# Side-chain swaps in a minibinder against a bacterial antirestriction protein

The starting design was a 92-residue helical minibinder, modelled against a mostly helical face of its target, a bacterial antirestriction protein.

Target sequence: MTTTSTSVIYCERLSDQLRVKHTADLFGIHFPMRLEPTIFGLAGQLSPDYDGGFWHFHALSNGGFYMAPARDTKFSVLSENGFDGSMSADAFGITVCLYAYSLLAFREDAFAEVCAEHFHLLRMLALNHIEATSILAAID

Starting binder sequence: NKKLDKAVDKAEKEINKGVDKVKENPQKIEEITEKTIDKLEKIAEKVDVTDFIDKFYKVLDKVVEKEGLDPKELKGPRPWIVDILELVAKQQ

Modelled complex:
Amino acid sequence: MTTTSTSVIYCERLSDQLRVKHTADLFGIHFPMRLEPTIFGLAGQLSPDYDGGFWHFHALSNGGFYMAPARDTKFSVLSENGFDGSMSADAFGITVCLYAYSLLAFREDAFAEVCAEHFHLLRMLALNHIEATSILAAID
Amino acid sequence: NKKLDKAVDKAEKEINKGVDKVKENPQKIEEITEKTIDKLEKIAEKVDVTDFIDKFYKVLDKVVEKEGLDPKELKGPRPWIVDILELVAKQQ
């Protein structure tokens, strides 16, 4: 069944011109008000290597979204479930965004449903990522 | 357009009110932040959200400059309400 439905999830980095429109289309005002702040806060909590900086935005072919620090360096990740490991900036971004979607999905509002859906969409990418083992262990 | 400009002006006023409340009662920052965000979301419902967000980011930049906040102390690549209010509280 699943083998005949080739669903390779592609990522497209958003140009600077499309960042606001795309995130507004997906998340509305909640992107700058709720999602972005949650992502940045969690990045600092999860890694001592995070010190701010620019993030790349990625649109997924399944309609999902994530963002990741625009750096070539690895991030030490220390999650509350006991995970202690190192991952690329891309894997770190996916990890942080999965945490953010999960946290926001526990709210009792319409945005929580949006975040629950986006958790699912991003997790599908994470399952086939080259660093899947680390990402999934960190968010477990 | 006039409706968008009014919404942006109102948003700026609400941010500045949040800042002033944090200066007066920094221990209430979590409550103040949540109420400020709720009001901003309500303002944004009345206008085109993409256009509002473009101008809203510029409002945040203006507030950072007005309050003399150090951009290096921000957690993200741009100012955000929670970080601004936290830094204001820290300056007490």

All structures and binding outcomes described here were computed, and none was measured.

The binder met the target with its second and third helices and the loop that follows them. On helix 2, Glu34, Asp38 and Glu41 formed salt bridges with the target's Arg34. Nonpolar side chains from both helices gathered around the target's Ile29, Pro32 and Met33, while the binder's Tyr57 made a hydrogen bond to target Glu36. In the binder's loop, Pro77 and Trp80 rested against target Phe40, and Lys75 made a backbone hydrogen bond to target Tyr50.

Each design below carried one swap in the binder and was compared with the working design, meaning the best sequence up to that point.

## I37E

Following I37E, the complex with the target was predicted to be less stable. Ile37, on binder helix 2, had lain against the target's Arg34. The glutamate touched target Met33 instead, and the binder's nearby Glu34 lost its salt bridges to target Arg34 and Arg107.

An acid beside an arginine can look attractive, but arginine also has a hydrocarbon stem that suits a nonpolar neighbour. Isoleucine may have held Arg34 where the existing acids could reach it. The starting sequence remained the working design.

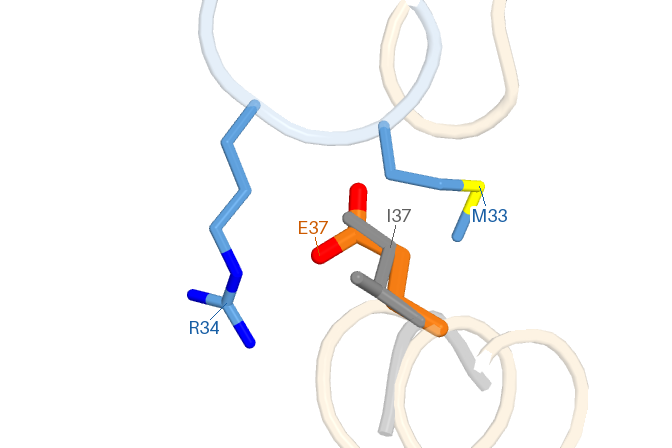
The I37E swap beside target Met33 and Arg34, with the old side chain in gray, the new one in orange and the target's residues in blue. Throughout, dashed lines are the polar contacts of just the one model drawn; only those that persist from model to model count as bonds in the text.

## F52E

With F52E, the binder was predicted to hold the target less tightly. Phe52, on helix 3, had leaned on the target's Ile29, whereas glutamate found no lasting partner. The binder's Phe56 picked up a contact with Ile29, but its Ile53 lost target Val20. Its Glu41 also lost contact with target Ile29 and Met33 and came near the like charge of target Asp109. Replacing a ring with a charge probably unsettled this nonpolar cluster, and Phe52 was retained.

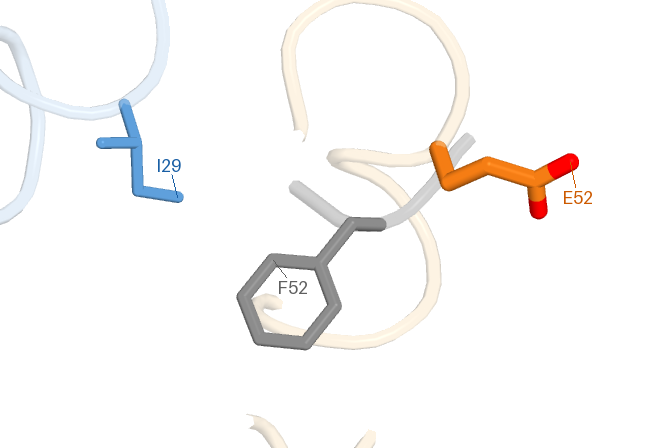
The F52E swap next to target Ile29.

## D38K

The D38K variant was computed to bind the target better. Asp38, on helix 2, had formed a salt bridge with the target's Arg34, which the lysine only grazed.

The contacts do not explain why giving up a salt bridge helped. One possibility is that this acid was dispensable, since the binder's Glu34 and Glu41 already paired with the same arginine. D38K was carried into the working design.

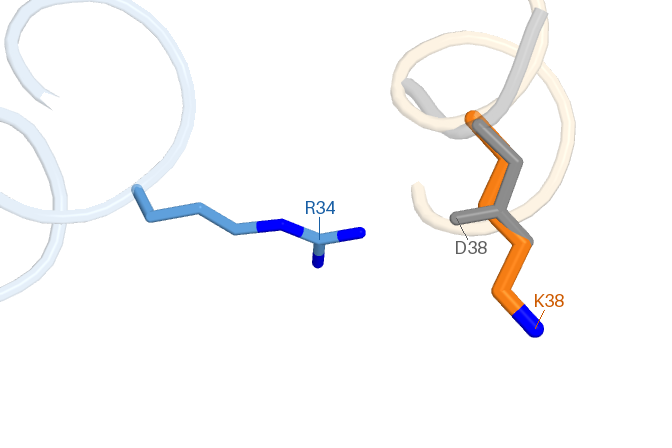
The D38K swap next to target Arg34.

## P77T

Following P77T, the modelled complex was about as stable as before. Pro77, in the binder's loop, had sat against the target's Phe40 and Trp55. Threonine instead touched target Phe54 and made a hydrogen bond to the backbone of target Gly53. Next door, the binder's Arg78 lost its salt bridge to target Glu36 but also escaped the like charge of target Arg19. Gains and losses may have cancelled, and the proline stayed.

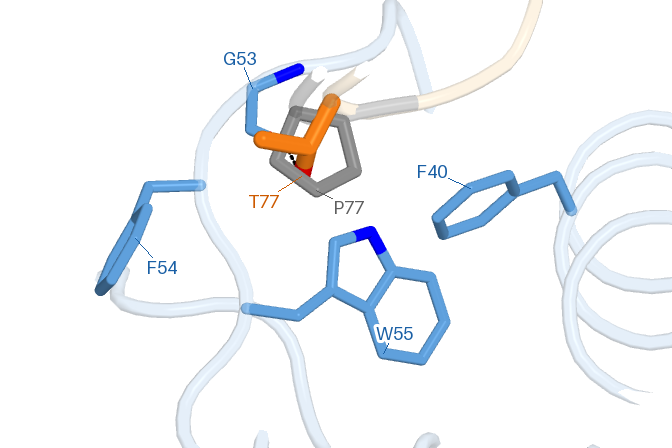
The P77T swap among target Phe40, Gly53, Phe54 and Trp55.

## D54R

With D54R, the binder was expected to grip the target more tightly. Asp54, on helix 3, had scarcely reached the target's Val20. Arginine settled against that valine, and the binder's Thr50 gained a contact with it too.

No new salt bridge appeared, so the benefit plausibly came from replacing a short acid with a side chain that offered Val20 more nonpolar surface. D54R joined D38K in the working design.

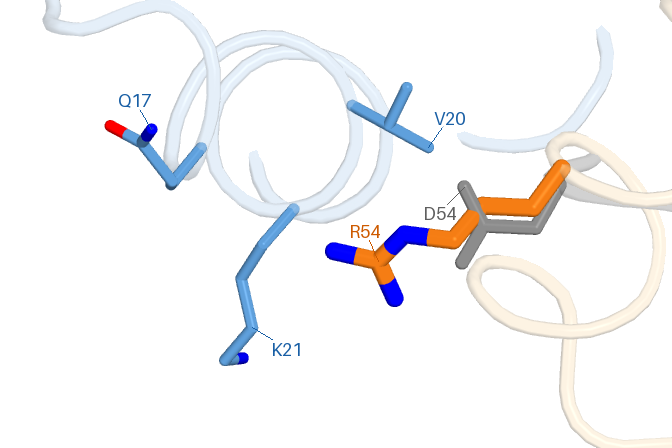
The D54R swap near target Gln17, Val20 and Lys21.

## F52S

The F52S variant bound the target far worse in the prediction. Serine kept no stable contact where the helix 3 phenylalanine had met target Ile29, and the binder's Thr50 lost its contacts with target Val20 and Lys21.

Because serine is neutral, charge alone could not account for the losses at this position. Both serine and glutamate removed a large hydrophobic ring, which probably covered Ile29 and steadied the neighbouring part of the helix. The swap was dropped.

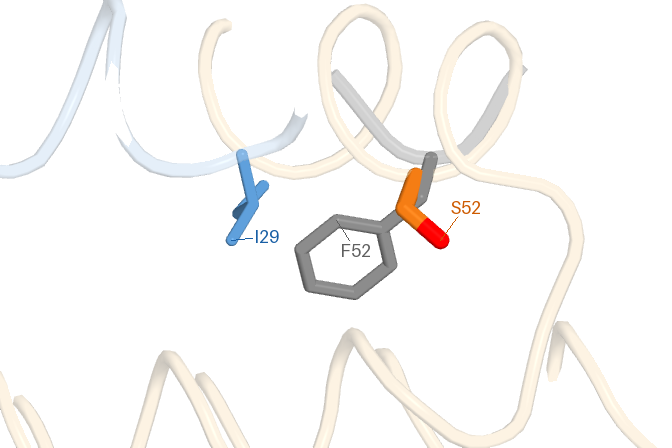
The F52S swap next to target Ile29.

## I37F

Following I37F, the computed complex was less stable. Phenylalanine preserved the isoleucine's contact with target Arg34 and also reached target Met33, but the binder's Glu41, a turn along helix 2, lost its own contact with that methionine.

The ring may have gained its place at a neighbour's expense. With both an acid and an aromatic group faring worse, the position seemed to favor a nonpolar side chain of moderate size, and Ile37 was kept.

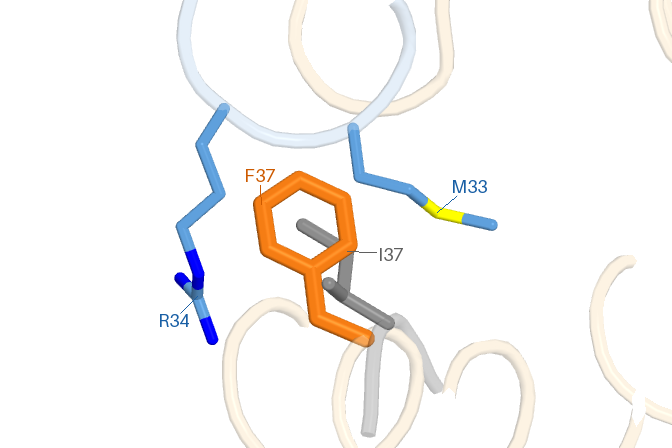
The I37F swap beside target Met33 and Arg34.

## E41D

With E41D, the modelled binder held the target far less tightly. From helix 2, Glu41 had lain against the target's Ile29 and Met33 while making a hydrogen bond to its His30 and a salt bridge to its Arg34. Aspartate merely brushed Ile29 and His30.

The two acids carry the same charge and differ by one methylene group. That extra length was apparently needed to reach the polar partners, showing how disruptive a conservative swap can be. Glu41 stayed.

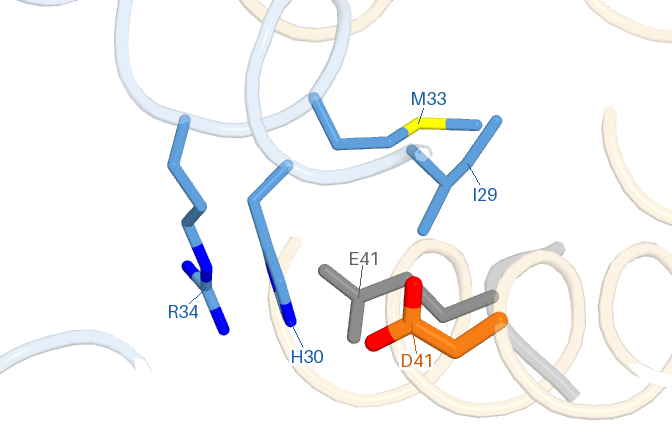
The E41D swap among target Ile29, His30, Met33 and Arg34.

## A44L

The A44L variant was predicted to bind the target much worse. Both alanine and leucine touched the target's Ile29 from helix 2. With leucine present, however, the binder's Glu41 lost contact with target Ile29 and Met33, although its Ile37 now reached Met33.

Enlarging a hydrophobic side chain tends to help when there is space to fill. Here the methyl group probably filled the space already, and leucine interfered with the close approach of the helix. Ala44 was retained.

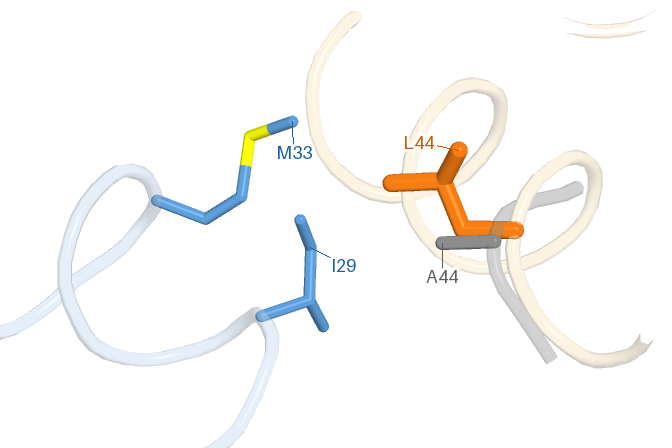
The A44L swap beside target Ile29 and Met33.

## E34D

Following E34D, the predicted stability of the complex fell. In the working design, Glu34 on helix 2 formed a salt bridge with the target's Arg34, while aspartate made no persistent contact with the target. As at binder position 41, the shorter acid seemed to lack the necessary reach, and the glutamate was kept.

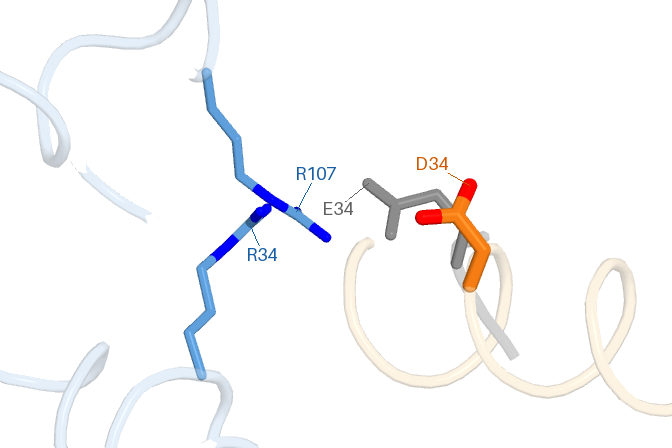
The E34D swap near target Arg34 and Arg107.

## E41F

With E41F, the binder was computed to bind much less tightly. The ring touched the same target residues as the glutamate had, namely Ile29, His30, Met33 and Arg34, but could supply neither the hydrogen bond nor the salt bridge. The binder's Glu34 and Ile37 also lost their hold on target Arg34.

Aspartate had offered charge without reach, and phenylalanine offered reach without charge. Together they suggested that this helix 2 position needed both, and the working design was unchanged.

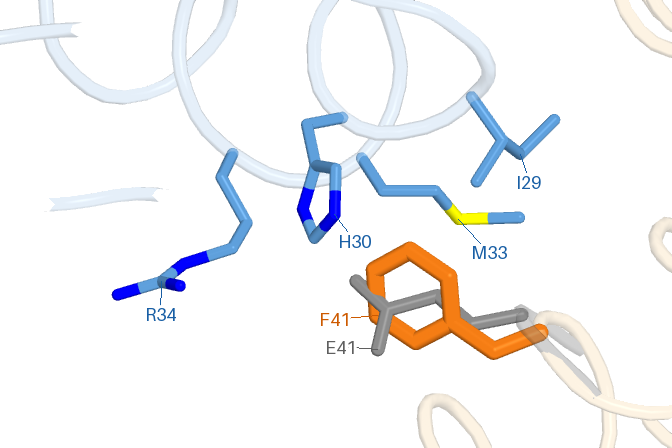
The E41F swap among target Ile29, His30, Met33 and Arg34.

## W80T

The W80T variant was predicted to bind the target far better. In the working design's loop, Trp80 rested only on the target's Pro37, whereas threonine met both Pro37 and Phe40. Other binder residues gained contacts as well: Phe56 with target Pro32, Lys75 with target Phe40, and Pro77 with target Gly53.

These scattered gains suggested that the bulky indole had kept the loop and helix 3 from seating closely. W80T was carried forward alongside D38K and D54R.

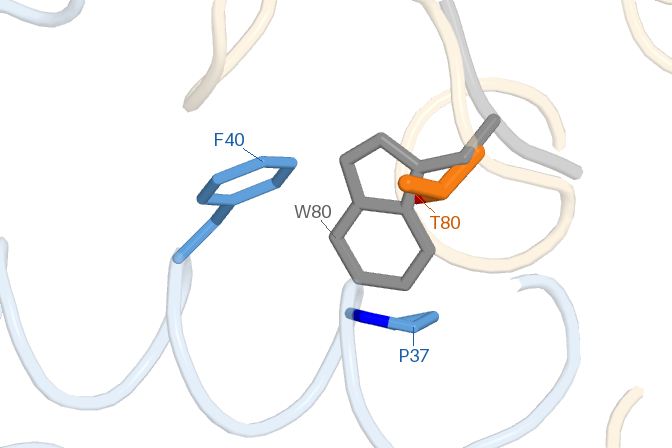
The W80T swap beside target Pro37 and Phe40.

## T80N

Following T80N, the complex was expected to be about equally stable. Asparagine kept the loop's contact with target Pro37 but not the threonine's contact with Phe40. The binder's Phe56 also lost target Pro32, and its Pro77 lost target Phe54.

These losses made little difference, so the advantage over tryptophan probably owed more to smaller size than to any contact peculiar to threonine. Thr80 remained in place.

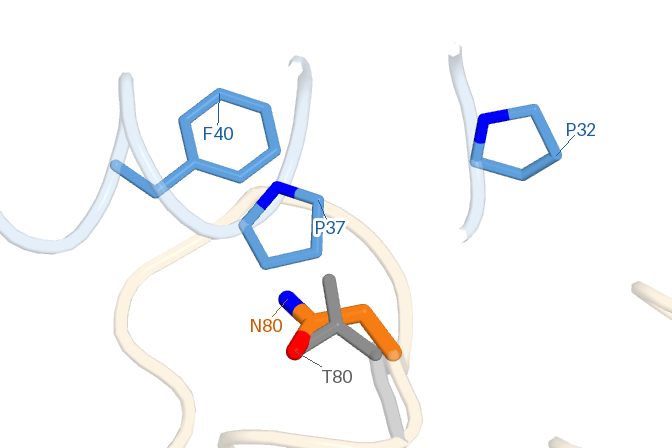
The T80N swap near target Pro32, Pro37 and Phe40.

## T50V

With T50V, the modelled binder held the target about as tightly. Thr50, on helix 3, had rested against the target's Lys21. Valine only skimmed target Val20, Lys21 and Ala24, and the binder's Ile53 lost contact with Ala24. Valine has nearly the shape of threonine, with a methyl in place of the hydroxyl, so the hydroxyl seemed to contribute little. The swap was not adopted.

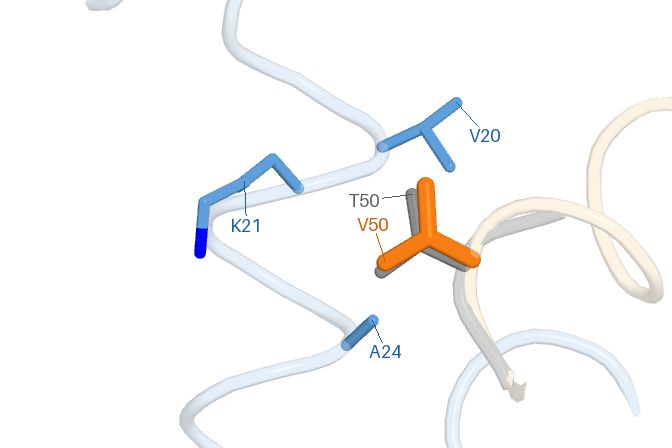
The T50V swap near target Val20, Lys21 and Ala24.

## K38R

The K38R variant was computed to bind the target about as well. Lysine on helix 2 had made only glancing contact with target Arg34, while arginine brought its positive charge close to target Arg34 and Arg107. The repulsion carried no evident cost, perhaps because flexible side chains and surrounding water can soften such encounters. The working design kept Lys38.

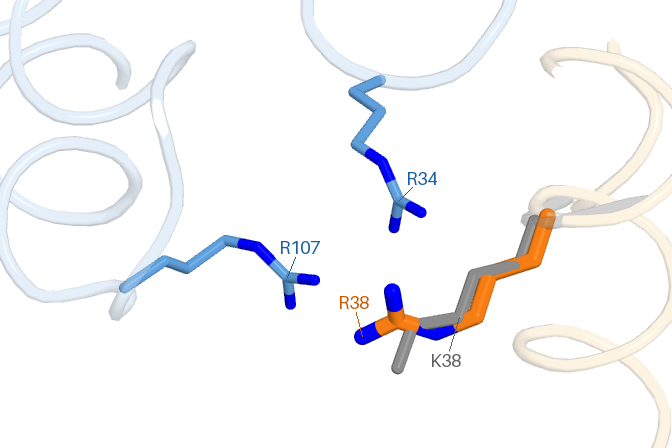
The K38R swap near target Arg34 and Arg107.

## R54F

Following R54F, the predicted stability of the complex was essentially unchanged. Phenylalanine lay against the target's Val20 from helix 3, as arginine had. That a neutral ring could stand in for arginine supported the inference that reaching Val20, or shedding the acid, mattered more than positive charge. Arg54 was retained.

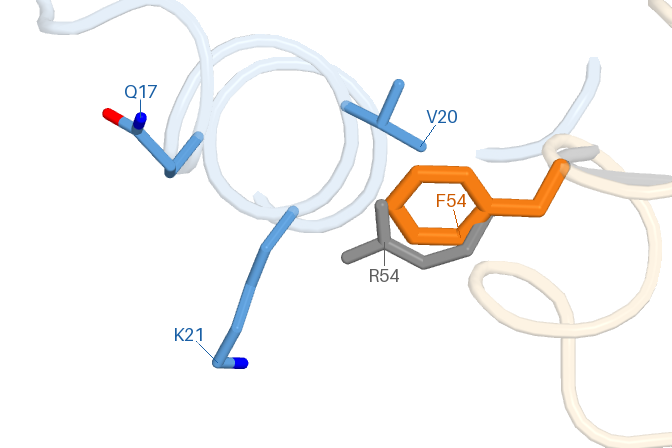
The R54F swap near target Gln17, Val20 and Lys21.

## D38K/D54R/W80T

The best design overall was D38K/D54R/W80T. It was predicted to bind far better than the starting design, and its interface was modelled with confidence.

Final binder sequence: NKKLDKAVDKAEKEINKGVDKVKENPQKIEEITEKTIKKLEKIAEKVDVTDFIRKFYKVLDKVVEKEGLDPKELKGPRPTIVDILELVAKQQ

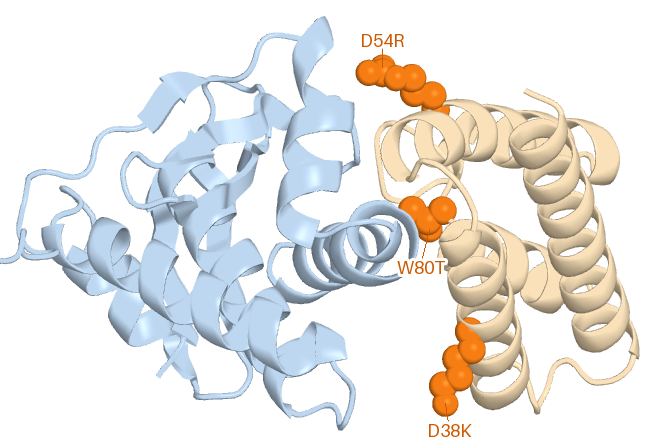
The whole D38K/D54R/W80T complex, with the target in pale blue, the binder in pale orange and the side chains that differ from the start as orange spheres.

On binder helix 2, the predictions favored a close fit around the target's Ile29, His30, Met33 and Arg34. That meant glutamate at positions 34 and 41, a medium-sized hydrophobic residue such as isoleucine at 37, and a small alanine at 44. On helix 3, they favored phenylalanine at 52 against target Ile29 and a long side chain at 54, either arginine or phenylalanine, against target Val20. The binder's Leu40, Val49, Ile53, Phe56, Tyr57, Lys75 and Val82 also lined the interface but were never varied.

In the binder's loop, the predictions favored a compact residue such as threonine or asparagine at 80, beside target Pro37. Elsewhere there was some freedom: position 38 accepted lysine or arginine, 50 threonine or valine, and 77 proline or threonine.

The choices to avoid, by the same predictions, were above all a shortened acid or an aromatic ring at binder position 41, added bulk at 44, loss of the ring at 52, and tryptophan at 80. Aspartate at 34, 38 or 54 and an acid or a ring at 37 were also disfavored.